The target was a MerR family transcriptional regulator from the Brucella/Ochrobactrum group, and the sequence used may be just one domain of it.

Target sequence: MSMMTKREFLATSGLKGGTLEIWLRQEWIIPKRTAEGAVTFSDADIARARLIKELKKDFGANDAGVDVILHLLDQLHGMRRSLELLRVTLVEDRAKHGE

The site combined a loop and its adjoining strand with nearby helices rich in charged side chains. The binder was a nanobody (VHH) of 114 residues, with three variable loops, CDR1 to CDR3, on a supporting framework.

Starting design: QVQLVESGGGLVQAGGSLRLSCAASGSIRRLYVVGWYRQAPGKQRELVAAILPNVIPVYADSVKGRFTLSRDNAKNTVYLQMNSLKPEDTAVYYCNVEGYGDYWGQGTQVTVSS

This is the structural model for those sequences.
Amino acid sequence: MSMMTKREFLATSGLKGGTLEIWLRQEWIIPKRTAEGAVTFSDADIARARLIKELKKDFGANDAGVDVILHLLDQLHGMRRSLELLRVTLVEDRAKHGE
Amino acid sequence: QVQLVESGGGLVQAGGSLRLSCAASGSIRRLYVVGWYRQAPGKQRELVAAILPNVIPVYADSVKGRFTLSRDNAKNTVYLQMNSLKPEDTAVYYCNVEGYGDYWGQGTQVTVSS
Repeated sequence: MSMMTKREFLATSGLKGGTLEIWLRQEWIIPKRTAEGAVTFSDADIARARLIKELKKDFGANDAGVDVILHLLDQLHGMRRSLELLRVTLVEDRAKHGE
Repeated sequence: QVQLVESGGGLVQAGGSLRLSCAASGSIRRLYVVGWYRQAPGKQRELVAAILPNVIPVYADSVKGRFTLSRDNAKNTVYLQMNSLKPEDTAVYYCNVEGYGDYWGQGTQVTVSS
């Protein structure tokens, strides 16, 4: 996993600083914060930024549209992750109790 | 931005109890899985308990009935109440919040002596 500074993230993503600040405030991008308080970005943040750009450019989504789409996608990922966690716990349960 | 801070670990005798806390600084609006994992020396990190918004918690079989996960949304804090602790519960416990990315705390040591 590659971790990058804000400067590196802006360079890699092609975002302007002002745009990133807006997206951070909207919680469209949520980077990590280190124990020292520094903000760091990952490849997941790069992928997220690319998705937002595509929604705006390719689909013409305004900010309200982007917000709704990201919310729905996050809920979908959450549902898939919930099913995976449940599946793992059920498999462990059956393996231990093979009675 | 998100930072997770665990607390409440320590040394406890078998049969005792501990309450772990995980406080999130920052917004968790788009972060949807909150859970606890643990890692004992020489072992892989394993799920202990997890909760999603509006879903009942799930627990690893080894902790069911002994551990209880709860959350305080006003404080962005998740708690793991650990009762009837056993030496095999000894591990570093990590808070995890998952969104489109994966967010971990630094871990808190729990040591259960026999």

Residues are numbered sequentially along each chain, not by an antibody scheme. Every structure and outcome here reflects a computed view of the interface, not a laboratory measurement.

## Mutant 1: Y59F and D102Y

Together, Y59F and D102Y were predicted to compromise affinity for the target severely. In the starting design, CDR2 residue Y59 only grazed target T89, while CDR3 residue D102 made a backbone hydrogen bond to target K32. The swaps removed a hydroxyl from the first and replaced a small acid with a bulky ring at the second. The mutant could not be placed reliably on the target, so the cause stayed unclear, and the starting design was kept.

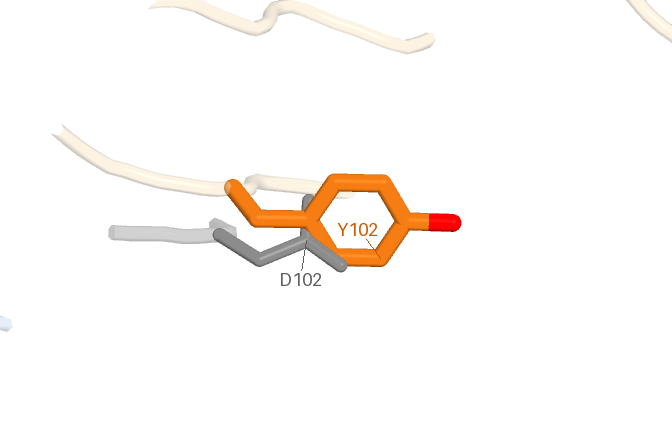
D102Y, with no target residue near enough to draw; close-ups show the old side chain in gray, the new one in orange and any target residues in blue. In every panel, a dashed line is a polar contact in that particular model; a bond that most other predictions lack is treated as absent in the text.

## Mutant 2: R30L and Y100R

The R30L and Y100R mutant was expected to bind far less avidly than the best design so far. In CDR1, R30 had formed a salt bridge with target D67 and a hydrogen bond to the backbone of target E27. In CDR3, Y100 had rested against target A44, D45 and R48, hydrogen bonding to D45 and the I30 backbone.

No dependable complex emerged. Leucine cannot supply arginine's polar bonds, and an arginine near target R48 might be repelled, so either swap could have done harm.

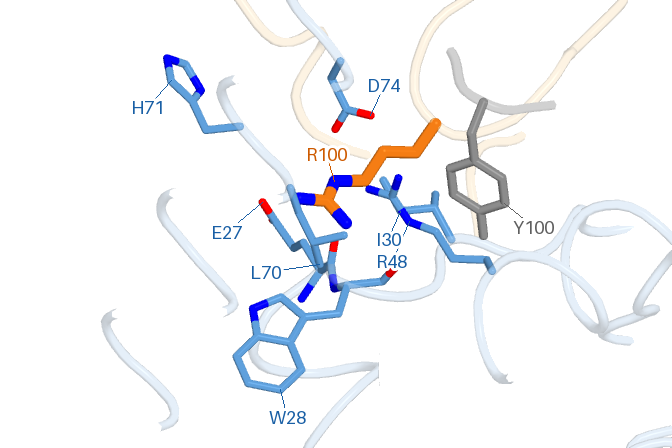
Y100R, laid onto the earlier design's pose, with target E27, W28, I30, R48 and D74.

## Mutant 3: R30V and Y100W

With R30V and Y100W, predicted binding fell far below that of the best design so far. Tryptophan kept binder position 100 aromatic, but it is larger than tyrosine and lacks its hydroxyl. Valine removed the charge that had paired with target D67. The binding geometry was uncertain, and with both positions changed, tryptophan could not be judged on its own.

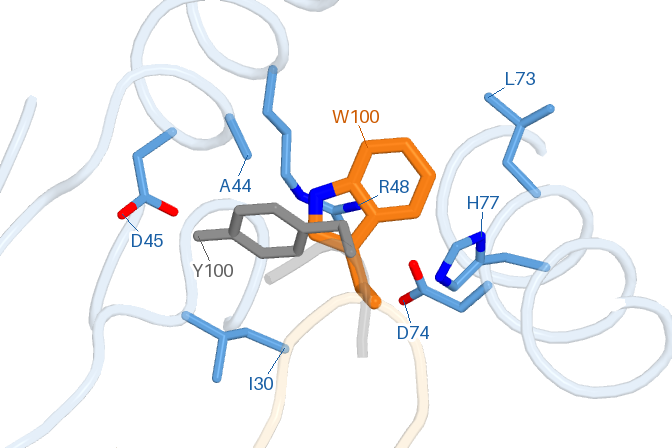
Y100W among target I30, A44, D45, R48 and H77.

## Mutant 4: V33A

Judged against the best design so far, V33A conferred no real change in modelled binding. V33 in CDR1 had leaned on target R81, whereas the shorter alanine made no lasting contact. Elsewhere, binder S27 gained packing against target I30. The valine's contact therefore seemed dispensable, but the swap offered no advantage and was dropped.

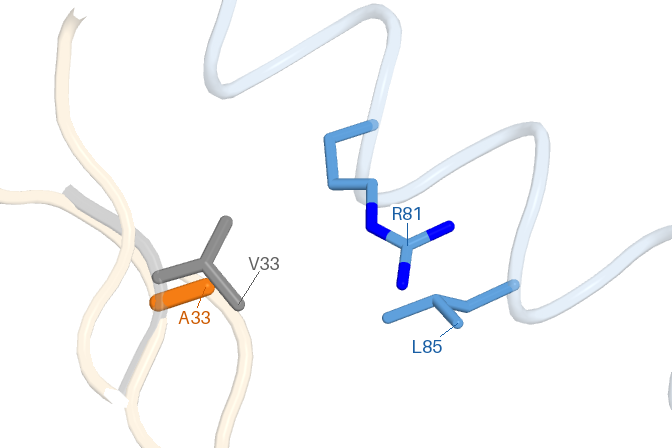
V33A beside target R81 and L85.

## Mutant 5: E98R

After E98R, predicted binding deteriorated sharply. E98 in CDR3 had lain against target R81 and formed a salt bridge with it. The mutant had no trustworthy bound arrangement, but charge reversal offered a plausible explanation: it replaced an attraction with two positive side chains facing each other. Glutamate was retained.

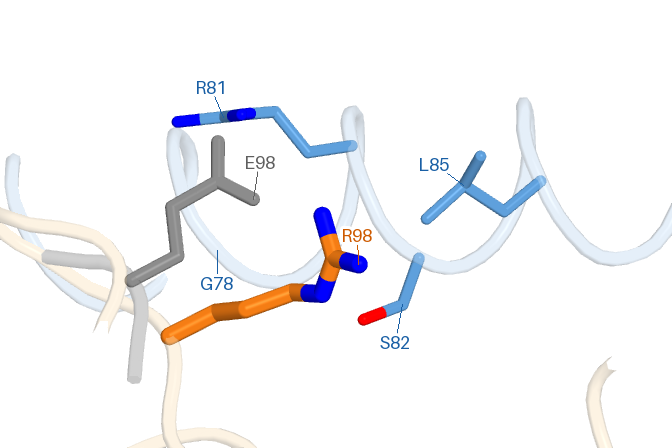
E98R with target G78, R81, S82 and L85.

## Mutant 6: S27I

S27I left computed binding essentially unchanged. Serine at this CDR1 position had touched target E27 and hydrogen bonded to it, while isoleucine lay against target I30 instead. Binder V33 also reached target G78, and binder G99 gained a backbone hydrogen bond to target H77. Exchanging a polar contact for a hydrophobic one appeared to be an even trade, and serine stayed.

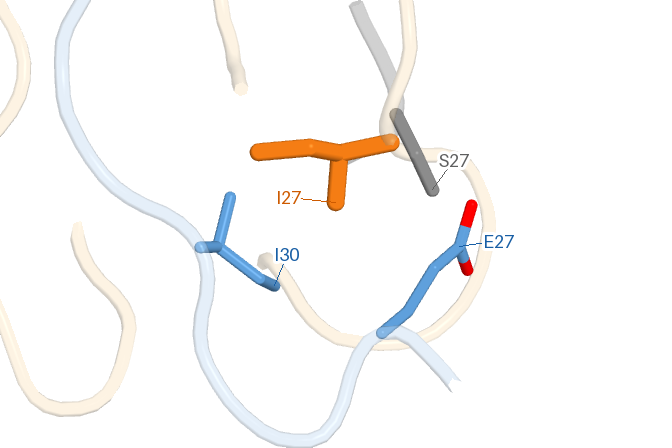
S27I next to target E27 and I30.

## Mutant 7: R29K

The R29K swap was predicted to spare affinity for the target. R29 in CDR1 had made salt bridges with target E27 and D67 and a hydrogen bond to the Q26 backbone. Lysine kept the positive charge but only the packing against E27, while binder G99 gained a backbone hydrogen bond to target H77. The arginine's bonds apparently added little, as often happens when water competes for charged groups. The swap was not adopted.

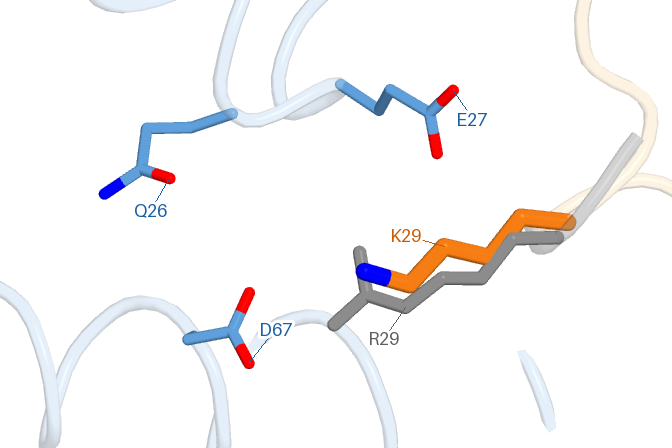
R29K near target Q26, E27 and D67.

## Mutant 8: Y32F and L52Q

The Y32F and L52Q mutant was expected to bind less avidly than the best design so far. Y32 in CDR1 had covered target D74 and G78, and L52 in CDR2 had met target S82 further along the helix. One swap deleted a hydroxyl, and the other made a hydrophobic side chain polar. With no reliable model of the complex, the loss could not be assigned to either.

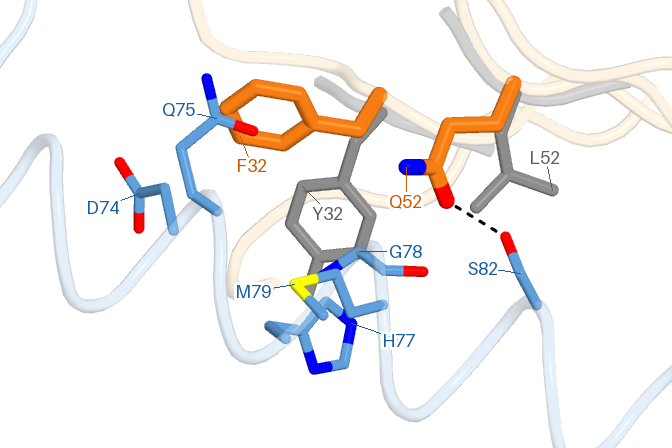
Y32F and L52Q with target D74, Q75, G78, M79 and S82.

## Mutant 9: L31I and Y32Q

With L31I and Y32Q, the nanobody ranked far below the best design so far in predicted binding. Binder L31 had only brushed target I30, while its neighbour Y32 had lain on target D74 and G78. Changing the branching of one residue and removing the ring of the next might have disturbed CDR1, but the mutant's placement was too uncertain to tell. The pair was rejected.

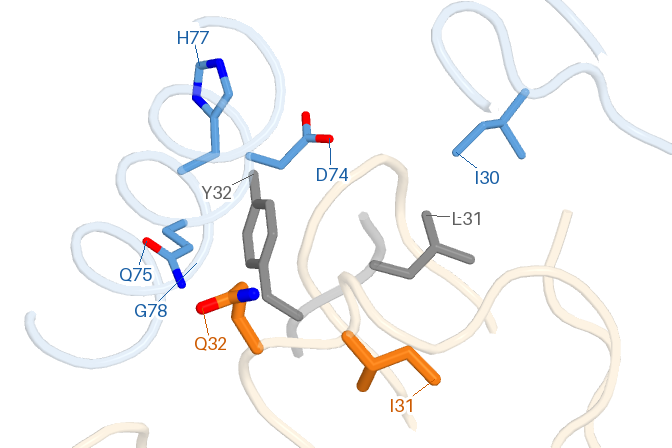
L31I and Y32Q with target I30, D74, Q75, H77 and G78.

## Mutant 10: Y32D and Y100H

Compared with the best design so far, Y32D and Y100H conferred greatly diminished binding in the prediction. No credible pose was found. Aspartate could have brought a negative charge close to target D74, and the shorter histidine may have failed to reproduce tyrosine's hydrogen bonds to target D45 and the I30 backbone. These possibilities could not be separated, and neither swap was kept.

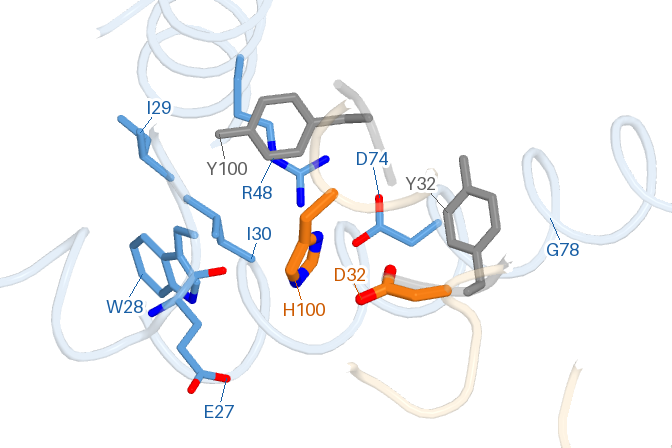
Y100H and Y32D, laid onto the earlier design's pose, with target I30, R48, D74 and G78.

## Mutant 11: Y32V

Modelled binding after Y32V remained comparable. Valine preserved the contact with target G78 but no longer reached D74, and binder G99 gained a backbone hydrogen bond to target H77. This single swap suggested that position 32 did not need an aromatic ring. The starting design remained the best so far.

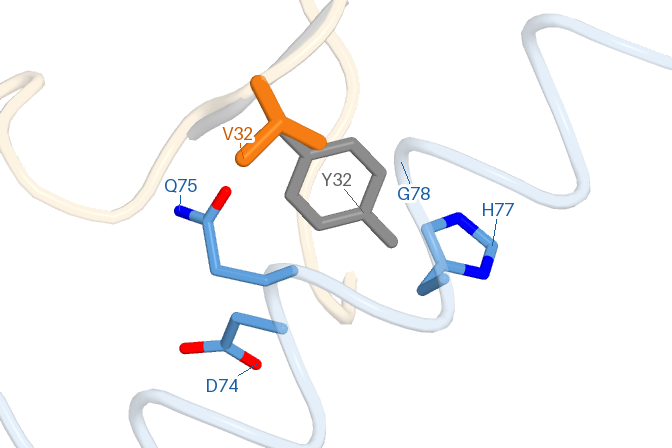
Y32V facing target D74, Q75, H77 and G78.

## Mutant 12: P53V and G99I

P53V and G99I together strengthened predicted binding. Neither P53 in CDR2 nor G99 in CDR3 had made a persistent contact. Now V53 lay against target M79, and I99 against target I30 and D74. Binder V33 and L52 also gained packing on target G78 and L85, respectively, although binder Q3, S27 and R30 gave up some contact with target R33 and E27.

Placing hydrophobic side chains at previously idle positions probably buried more surface, though neither swap was tested alone. Both were carried forward in the new best design so far.

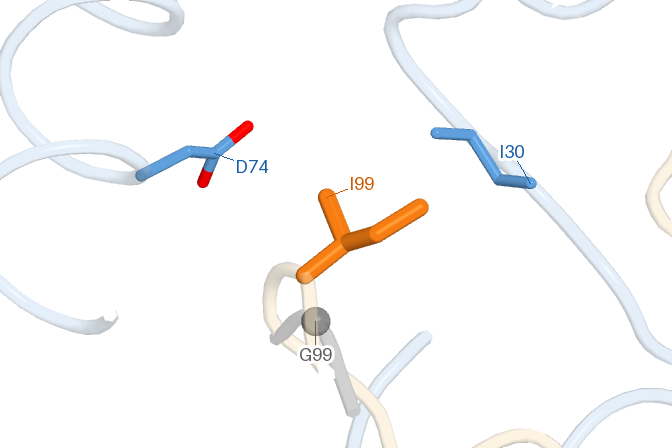
G99I with target I30 and D74.

## Mutant 13: Y32Q

The Y32Q swap was computed to leave affinity about where it was. In the updated design, binder Y32 had hydrogen bonded to target H71 and rested against H71, D74 and Q75. Glutamine kept only the Q75 contact, which again implied that the ring's broader reach was worth little. Tyrosine stayed in place.

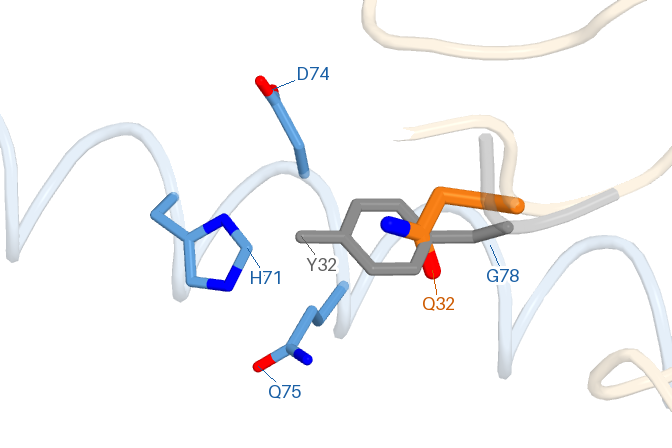
Y32Q beside target H71, D74, Q75 and G78.

## Mutant 14: Y32L

The Y32L mutant was expected to bind about as well as the best design so far. Leucine lost the hydrogen bond to target H71 and settled against Q75 and G78. In the framework, binder D61 and Q106 picked up contacts with target K96 and A35, respectively. Position 32 seemed to accept aliphatic and neutral polar side chains alike, and the swap was set aside.

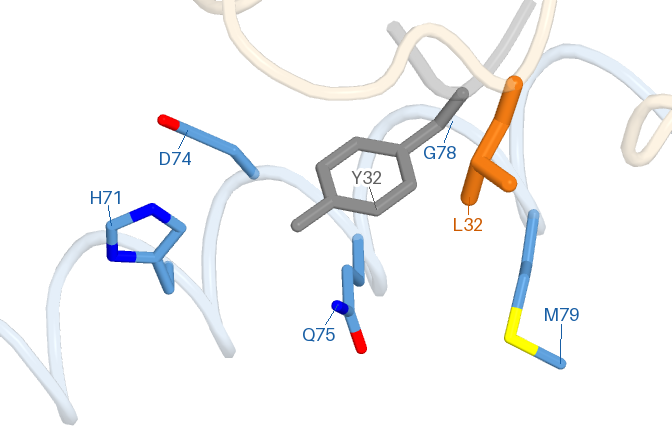
Y32L with target H71, D74, Q75, G78 and M79.

## Mutant 15: E98F

With E98F, predicted binding rose above that of the best design so far. The glutamate's salt bridge with target R81 disappeared, and phenylalanine packed against both H77 and R81. Binder D102 took over the pairing with R81, giving up its backbone hydrogen bond to target K32.

An aromatic face can interact favorably with histidine and with arginine's flat, positive end. The binder thus appeared to gain packing while still offering R81 an acid, whereas E98R had presented a like charge. E98F was carried forward.

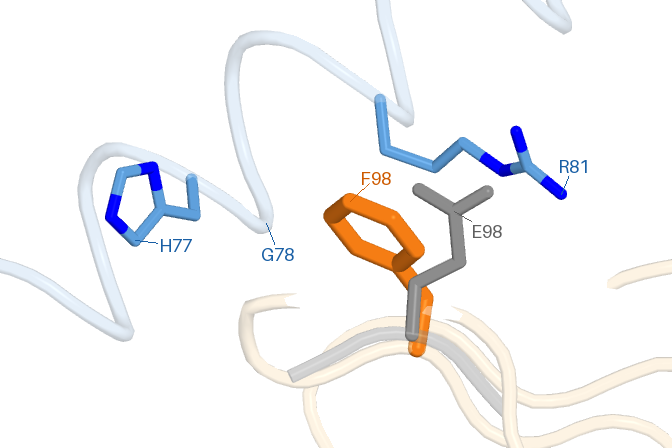
E98F against target H77, G78 and R81.

## Mutant 16: R29S and Y32Q

Judged against the best design so far, R29S and Y32Q conferred improved binding in the prediction. Serine gave up the salt bridge from binder position 29 to target D67 and made no stable contact. Q32 lost tyrosine's hydrogen bonds to target H71 and Q75 and lay along D74, Q75 and G78.

Elsewhere, binder V2 gained backbone hydrogen bonds with target P31 and R33, and binder S27 reached target I30, while V2 lost its packing on I30 and binder I99 its packing on target D74. Smaller CDR1 side chains may have let the nanobody's N-terminus sit better. Y32Q alone had been neutral, but before E98F, so the credit belonged to the pair. Both were kept.

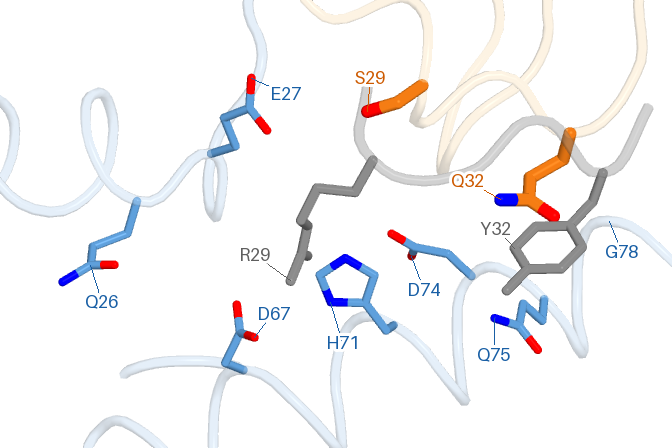
R29S and Y32Q with target E27, D67, H71, D74, Q75 and G78.

## Mutant 17: L31I

After L31I, computed binding improved. Neither leucine nor isoleucine at this CDR1 position held a steady contact with the target, so direct contacts did not explain the gain. Binder V2 regained its packing on target I30, perhaps through a change in loop shape.

The swap was carried forward. The design now held both L31I and Y32Q, a pair that had fared very poorly in the starting sequence, which suggested that their effect depended on the surrounding residues.

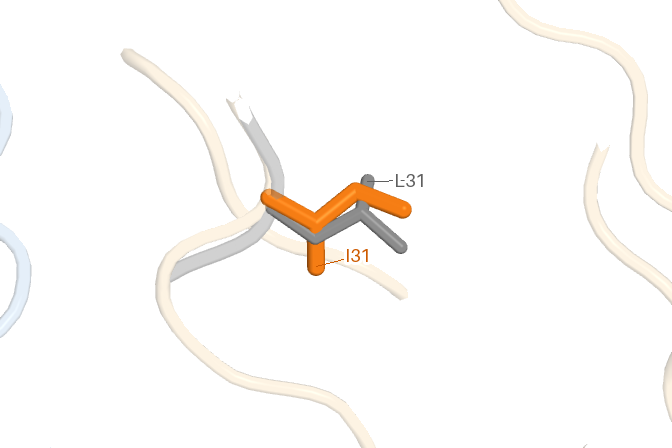
L31I, with no target residue close enough to be shown.

## Mutant 18: S29R and V53I

S29R and V53I together weakened predicted binding. Arginine at binder position 29 restored the salt bridge to target D67, and binder R30 gained one with it too. Isoleucine at position 53 kept valine's backbone hydrogen bond to target S82. However, binder Q1, V2 and Q3 lost packing against target P31, I30 and R33, respectively. The added charge pairs apparently did not make up for a looser N-terminus, though either swap could have been responsible. Both were discarded.

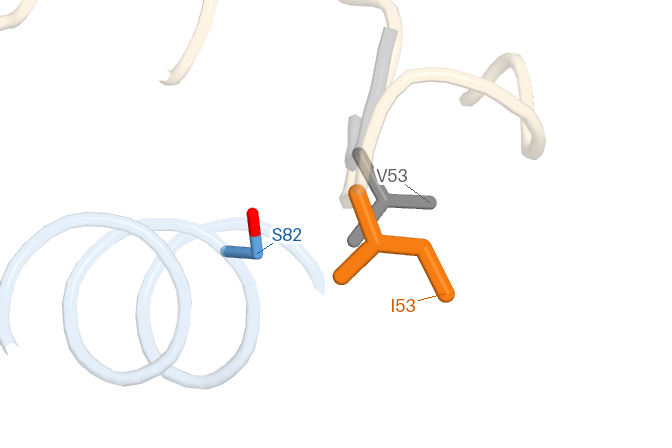
V53I next to target S82.

## The overall best design

Mutant 17 was the best overall, with far better predicted binding than the start. It carried R29S, L31I, Y32Q, P53V, E98F and G99I.

Final sequence: QVQLVESGGGLVQAGGSLRLSCAASGSISRIQVVGWYRQAPGKQRELVAAILVNVIPVYADSVKGRFTLSRDNAKNTVYLQMNSLKPEDTAVYYCNVFIYGDYWGQGTQVTVSS

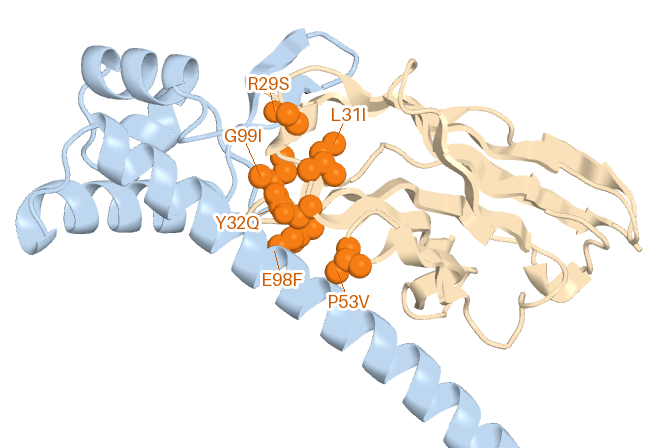
The whole final complex, with the target in pale blue, the binder in pale orange and the side chains that differ from the start as orange spheres.

The predictions favored a binder with aromatic and hydrophobic side chains in CDR3: F98 against target H77, G78 and R81, and I99 against target I30, with the acid D102 nearby to pair with R81. Binder Y100 linked the target's I30 loop to D45, and R30 ended up paired with target D74. Every mutant that replaced Y100 or R30 fared far worse, so tyrosine and arginine looked safest there, although neither was changed alone.

On one flank, the favored design held its first three residues against target I30 to T34. On the other, hydrophobic L52 and V53 lay along the helix around target S82. In CDR1, isoleucine was preferred at position 31 once the other swaps were present, position 32 accepted several uncharged side chains, and position 29 needed no salt bridge. The predictions argued against a positive charge at position 98, against trading N-terminal packing for extra charge pairs, and against assuming that a swap would behave alike in every background.